Researcher: The target is a bacterial methyltransferase type 11: MNNLPLLDNNWNTDLYEDKHAFVWQYGENLLKVLNPKLGESILDLGCGTGQLTEKIAQAGAEVTGIDRASSMIETARQNYPHLRFDVADARDFQVLKPLDAVFSNAVLHWIKEADAAIASIHQALKPGGRFVAEFGGKGNIQAIVTALYSALEAIAISPQALNPWYFPSIGEYATLLEQQGFDVTYATLFARPTPLTEGEAGMANWLEMFADVFLAGLSADQKIQIIRTVEEHLLPTLYQQGNWTADYRRIRIVAIKL

The starting nanobody, numbered sequentially, is: QVQLVESGGGVVQPGRSLRLSCAASGFLFIFGGMGWYRQAPGKQRELVASITGYEDTTNYADSVKGRFTISRDNSKNTMYLQMNSLKPEDTAVYYCARRLERGQEGEPAKIYWGQGTQVTVSS

Predicted starting complex, target first:
Amino acid sequence: MNNLPLLDNNWNTDLYEDKHAFVWQYGENLLKVLNPKLGESILDLGCGTGQLTEKIAQAGAEVTGIDRASSMIETARQNYPHLRFDVADARDFQVLKPLDAVFSNAVLHWIKEADAAIASIHQALKPGGRFVAEFGGKGNIQAIVTALYSALEAIAISPQALNPWYFPSIGEYATLLEQQGFDVTYATLFARPTPLTEGEAGMANWLEMFADVFLAGLSADQKIQIIRTVEEHLLPTLYQQGNWTADYRRIRIVAIKL
Amino acid sequence: QVQLVESGGGVVQPGRSLRLSCAASGFLFIFGGMGWYRQAPGKQRELVASITGYEDTTNYADSVKGRFTISRDNSKNTMYLQMNSLKPEDTAVYYCARRLERGQEGEPAKIYWGQGTQVTVSS
Repeated sequence: MNNLPLLDNNWNTDLYEDKHAFVWQYGENLLKVLNPKLGESILDLGCGTGQLTEKIAQAGAEVTGIDRASSMIETARQNYPHLRFDVADARDFQVLKPLDAVFSNAVLHWIKEADAAIASIHQALKPGGRFVAEFGGKGNIQAIVTALYSALEAIAISPQALNPWYFPSIGEYATLLEQQGFDVTYATLFARPTPLTEGEAGMANWLEMFADVFLAGLSADQKIQIIRTVEEHLLPTLYQQGNWTADYRRIRIVAIKL
Repeated sequence: QVQLVESGGGVVQPGRSLRLSCAASGFLFIFGGMGWYRQAPGKQRELVASITGYEDTTNYADSVKGRFTISRDNSKNTMYLQMNSLKPEDTAVYYCARRLERGQEGEPAKIYWGQGTQVTVSS
């Protein structure tokens, strides 16, 4: 007899962890790469609700978080009233004083204007300052995107113009960085398959949350049909033992302003 | 946009029962994992019971097991909490919640909250 009610205690741990855990678990590896030092001036670009910003501050850095979503910044200020947070756009922001580092986790794949974001980051850094980032790279969620495209095309919707993501290869992104005055000292591109919560409904919930732009013009019945078609396509490869997996793939870089 | 509206709260004597309802809209209810949370004065909000989409798998906090039952009616887009054998310790504001799956690495999971309904258990 196998009694597993404690596995669904994810609701209790998820409530406390919603503010911290995913950002901490994956972002802590990137924080080690950042290696913040006492007294450094650091920007957390795309800070969300502030959890990694607080971690950088705990190392003794003078850190500011920025995010384009005012609701995220309001929550970050409530969470960490002792830290500075501002609403700003990664493509066009200014800093008062040059920074020792710019840190960005899980944000830059939402920004198709990579040239603009890199230019703003470069302008914000001291000579010799570092840019440390991790985000979705080439091949990120490729199985999900392929299934979603196939399902939409079957009902005569062209999905390419709806795609909101930027997933560069190492070569693509490093070239952009070098053209704008960075020395790329570290780059990697790696698979990070990630189990989703919510059991059988995990992929449906993921699609509703993150692929909404593809679904927004559809009726509720059409959305359900597209989602079930996507699930059918992905079942052999991304569904195991009652759980869905997102096929994430990440690019991680360190670049030094020359 | 997600809307969650609780009803059924009130003042009751210990040992009695209440049934809370949560009317939901703005998402595909059949897929939605949902839950009931409560917050007593001066305490953090805590999970009381949860129910998954599709299979309707339930989970309960130890303090309410055997007394509370969560259920859902997909045809009415409504989740319920049947609360039996109520104790003064159950006094709290009860919130309906919809929990969305976490997205890409580094993004927090989103929880949509109702406005809450007061449950007071006192003689």

Modeller: All structures and binding effects here are computed predictions, not experimental measurements.

Researcher: The first step is E55->S + E101->Q in the binder. In CDR2, E55 lies against target E200; in CDR3, E101 touches target L196 and hydrogen-bonds to T197. What happens?

Modeller: The pair scores above the start and becomes the parent sequence. The pose shifts, S55 only grazes target E200, and Q101 keeps the old contacts while adding target N205 and W206. Binder Q104 loses its hydrogen bond to target R250, which binder E105 now touches. Relieving charge repulsion plausibly helps, but neither swap is tested alone.

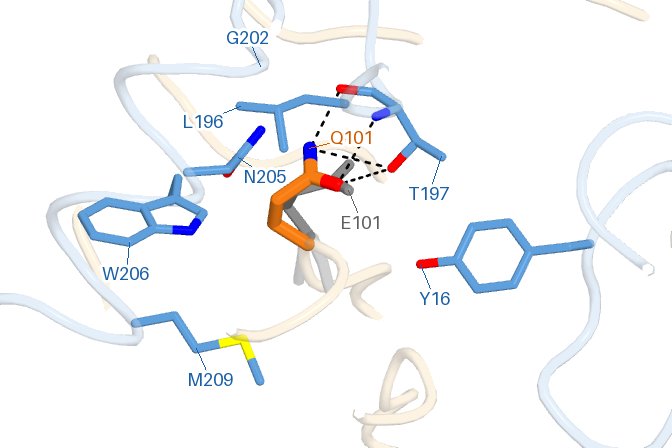
E101->Q near target L196, T197, N205 and W206, with the old side chain gray, the new orange and target residues blue. These views use one predicted model apiece and draw its polar contacts as dashes; the description keeps to bonds found in a majority of the models.

Researcher: What about F31->H? This CDR1 ring rests on target A204, I224 and I227.

Modeller: That scores far below the parent sequence, with no reliable placement. Histidine is probably too polar for this greasy helical patch.

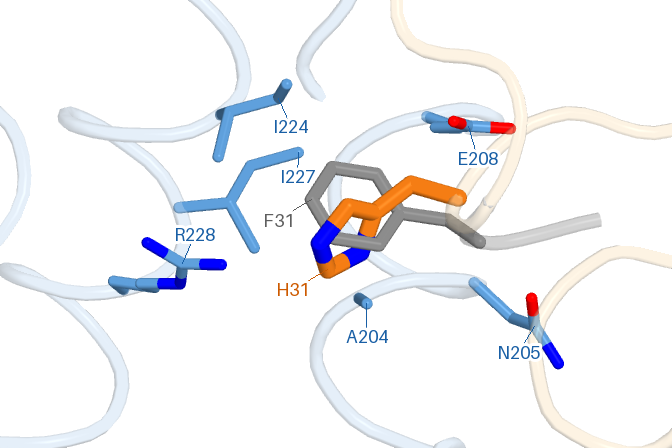
F31->H beside target A204, I224 and I227.

Researcher: And Q104->S in CDR3? The glutamine leans on target Y248 and hydrogen-bonds to it through its backbone.

Modeller: It scores about level, so Q104 stays. In the shifted pose, serine merely brushes target F210, and binder E105 leaves target R250. The lost contacts seem dispensable.

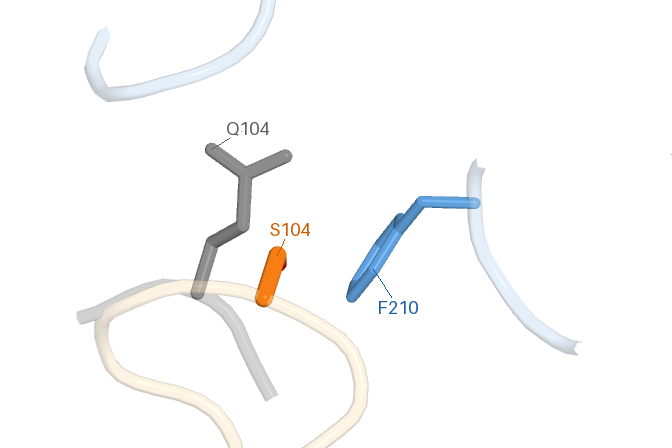
Q104->S near target F210, with the old binder overlaid on the new pose.

Researcher: CDR3's R99 forms a salt bridge with target E198. How does R99->P fare?

Modeller: It scores below the parent sequence. The binder moves and proline meets target W11, which apparently cannot make up for the charge pair.

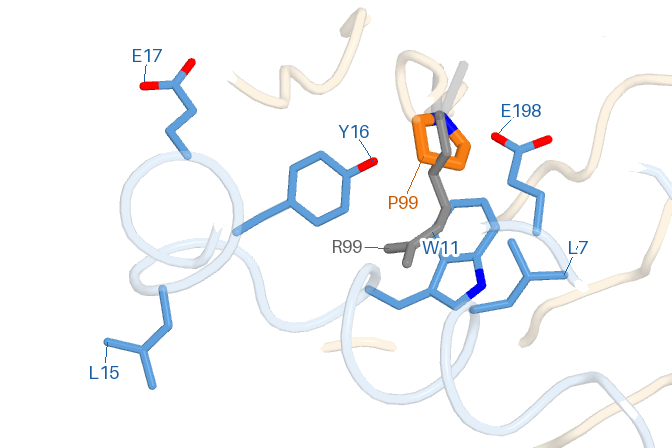
R99->P with target W11 and E198.

Researcher: Take F31->L + E107->T. F31 covers target A204, I224 and I227, while CDR3's E107 skims target V23, H109, W110 and F210.

Modeller: Together they score below the parent sequence, and the pose is uncertain. Leucine preserves hydrophobicity but may have an unsuitable shape, or the cost may come from T107.

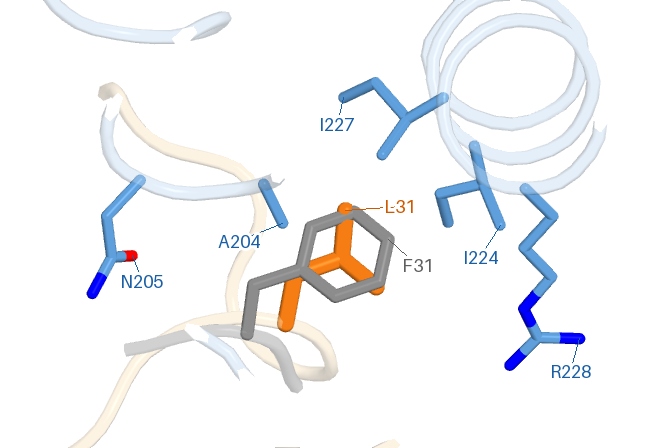
F31->L near target A204, I224 and I227.

Researcher: What of L28->I + G53->S? CDR1's L28 nestles among target E208, A220, K223 and I224; CDR2's G53 grazes target A201.

Modeller: This step scores below the parent sequence. The pose shifts, and I28 keeps the backbone hydrogen bond to target E208 but loses A220, while S53 only brushes target E200 and A201. Branching nearer the backbone may fit position 28 less well, though serine could also be responsible.

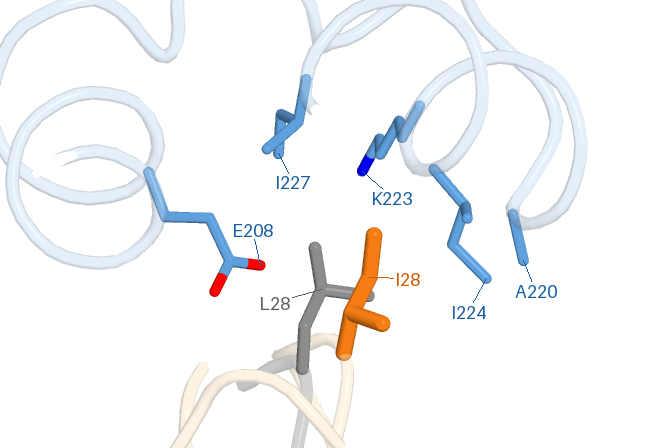
L28->I among target E208, A220, K223 and I224.

Researcher: And L28->H alone, replacing the leucine in that same niche?

Modeller: Histidine scores far below the parent sequence and yields no dependable pose. The niche probably prefers a nonpolar side chain, since even target E208 and K223 offer carbon stems to rest against.

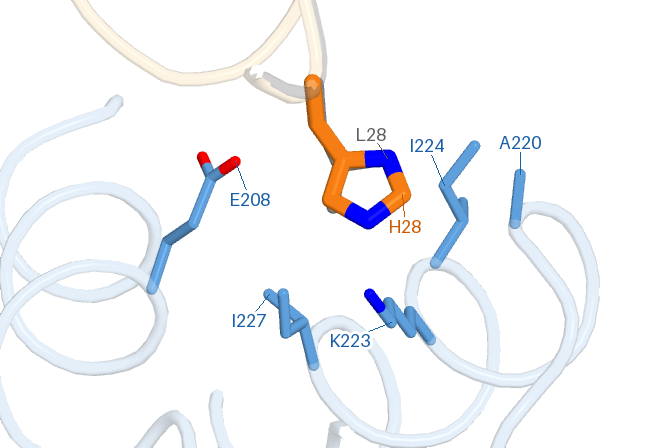
L28->H overlaid on the earlier pose, near target E208, A220, K223 and I224.

Researcher: How about F31->I, replacing the ring that sits on target A204, I224 and I227?

Modeller: It scores above the parent sequence and is carried forward. I31 touches target A204 and E208 and retains the backbone hydrogen bond to N205. As the binder resettles, its Y54 also reaches target A204. A compact, beta-branched hydrophobe may allow better seating despite giving up I224 and I227. The leucine variant carries another swap, so it offers no clean comparison.

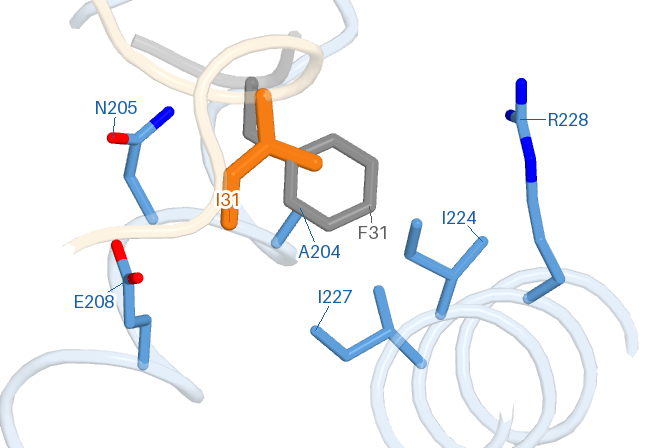
F31->I with target A204, N205, E208, I224 and I227.

Researcher: CDR1's G33 lightly touches target E198 and N205. What does G33->R do?

Modeller: It scores far below the parent sequence, without a trustworthy pose. Although an acidic partner is nearby, there may be no room for arginine.

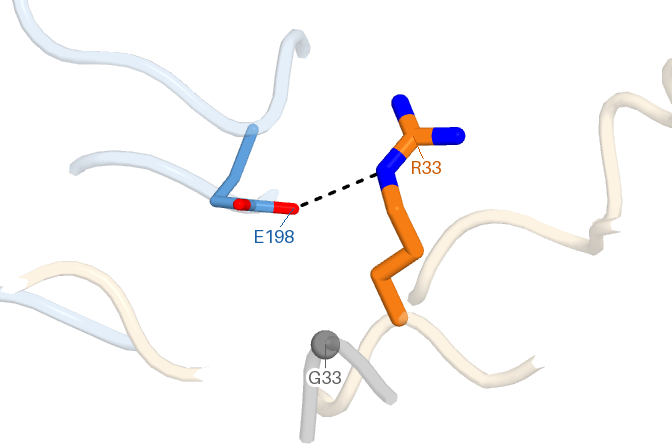
G33->R near target E198.

Researcher: And G33->A + G53->A? The first glycine skims target E198 and N205, the second A201.

Modeller: The alanines score below the parent sequence. Both make only faint contacts. In the altered pose, binder R99 gains a salt bridge to target D14, but binder Y54 loses target A204, and binder Q101 loses target W206 and a hydrogen bond to the G202 backbone. One or both methyl groups may nudge the loops out of position.

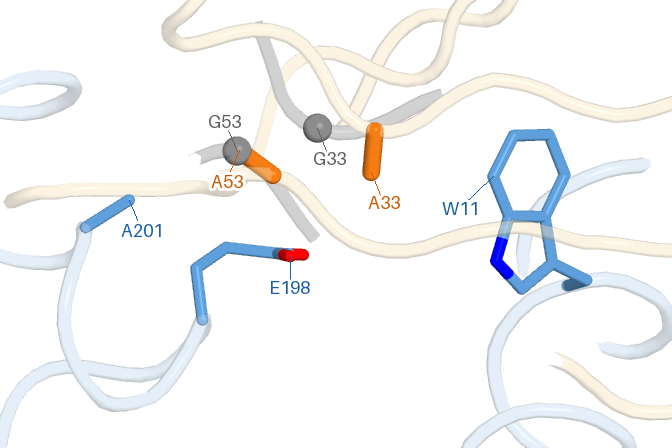
G33->A + G53->A with target W11, E198 and A201.

Researcher: Consider R98->K + Y112->K in CDR3. R98 hydrogen-bonds to target N205 and pairs with E208; binder Y112 has no consistent target contact.

Modeller: That combination scores far below the parent sequence and cannot be placed with confidence. Lysine keeps the charge at 98 but lacks arginine's broad hydrogen-bonding head. Losing Y112 might also unsettle the loop, so the cause stays open.

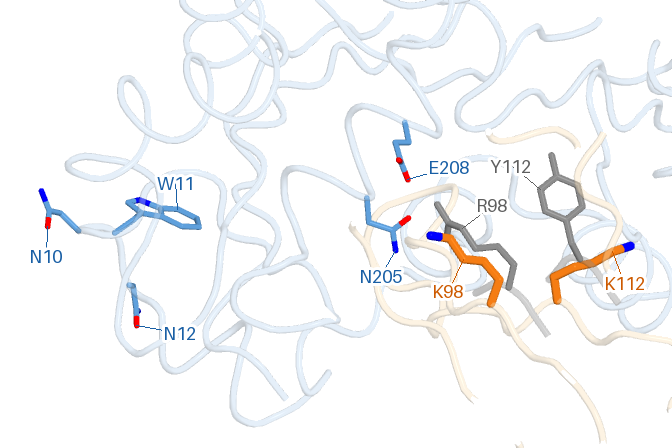
R98->K + Y112->K with target W11, N205 and E208.

Researcher: What about R99->G, at the arginine paired with target E198?

Modeller: Glycine scores far below the parent sequence. The pose shifts, and it hardly reaches target E198. Like proline, it removes the salt bridge, suggesting that this pairing matters; extra loop flexibility may add to the cost.

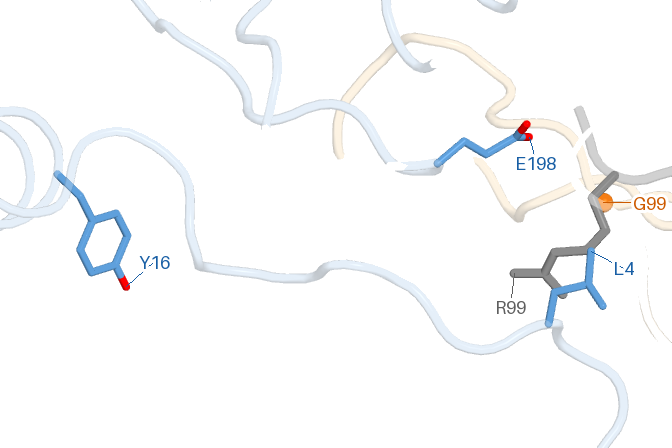
R99->G near target L4, Y16 and E198.

Researcher: CDR1's G32 just brushes target N205. How does G32->T do?

Modeller: Threonine scores above the parent sequence and is kept. It only grazes target N205 and E208, and the shift costs binder R98 its hydrogen bond to N205. The contacts do not explain the gain.

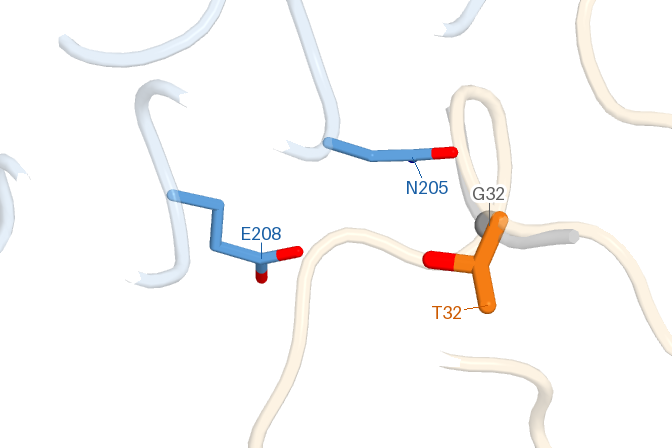
G32->T beside target N205 and E208.

Researcher: And T32->R + Y54->E? T32 skims target N205 and E208. CDR2's Y54 lies across target E200, A201, A204 and E231, hydrogen-bonding to E231.

Modeller: The pair scores far below the parent sequence, with no credible pose. Glutamate removes the ring and probably faces repulsion from target E200 and E231, while arginine may crowd CDR1. Their effects cannot be separated.

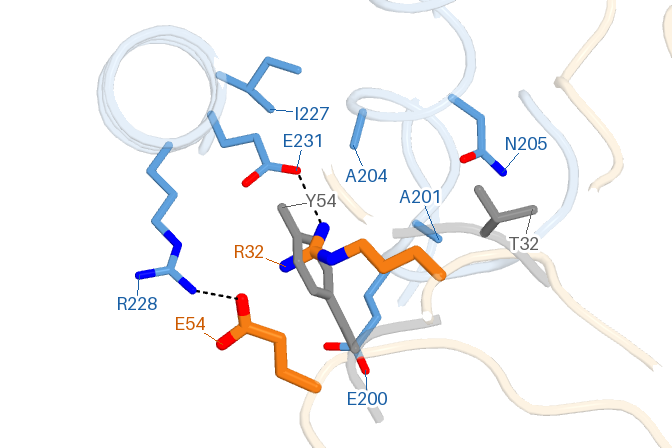
T32->R + Y54->E with target E200, A201, A204, N205 and E231.

Researcher: Which design ranks highest overall?

Modeller: The one carrying F31->I + G32->T + E55->S + E101->Q. It scores far above the start, with moderate confidence in its predicted interface: QVQLVESGGGVVQPGRSLRLSCAASGFLFIITGMGWYRQAPGKQRELVASITGYSDTTNYADSVKGRFTISRDNSKNTMYLQMNSLKPEDTAVYYCARRLQRGQEGEPAKIYWGQGTQVTVSS

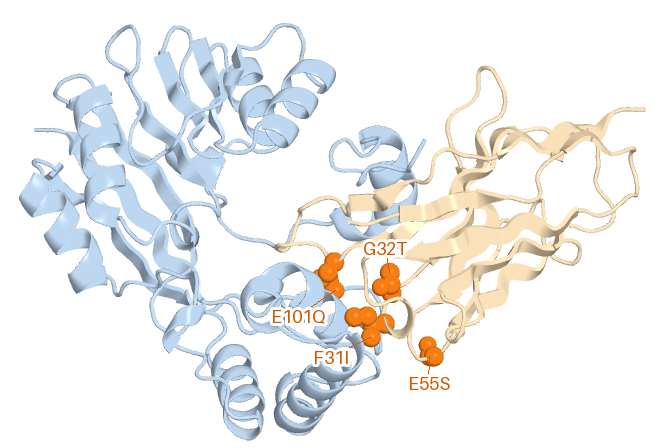
The final complex, with the target pale blue, the binder pale orange and side chains that differ from the start as orange spheres.

Researcher: So what does this target want from a binder?

Modeller: The predictions favor aliphatic side chains against the target's helices, leucine at binder position 28 and isoleucine at 31, with threonine at 32. The best design also has tyrosine at 54 reaching target E231, and arginines at 98 and 99 pairing with target E208 and E198. Neutral S55 and Q101 are favored as a pair, with the glutamine hydrogen-bonding to target T197 and G202. Binder L100 rests on target M209, though no swap tests it.

The predictions argue against histidine at 28 or 31, bulk at 33 and losing arginine at 99. Less certainly, because the evidence comes from paired swaps, they favor keeping glycine at 53 and keeping acidic side chains away from target E200 and E231.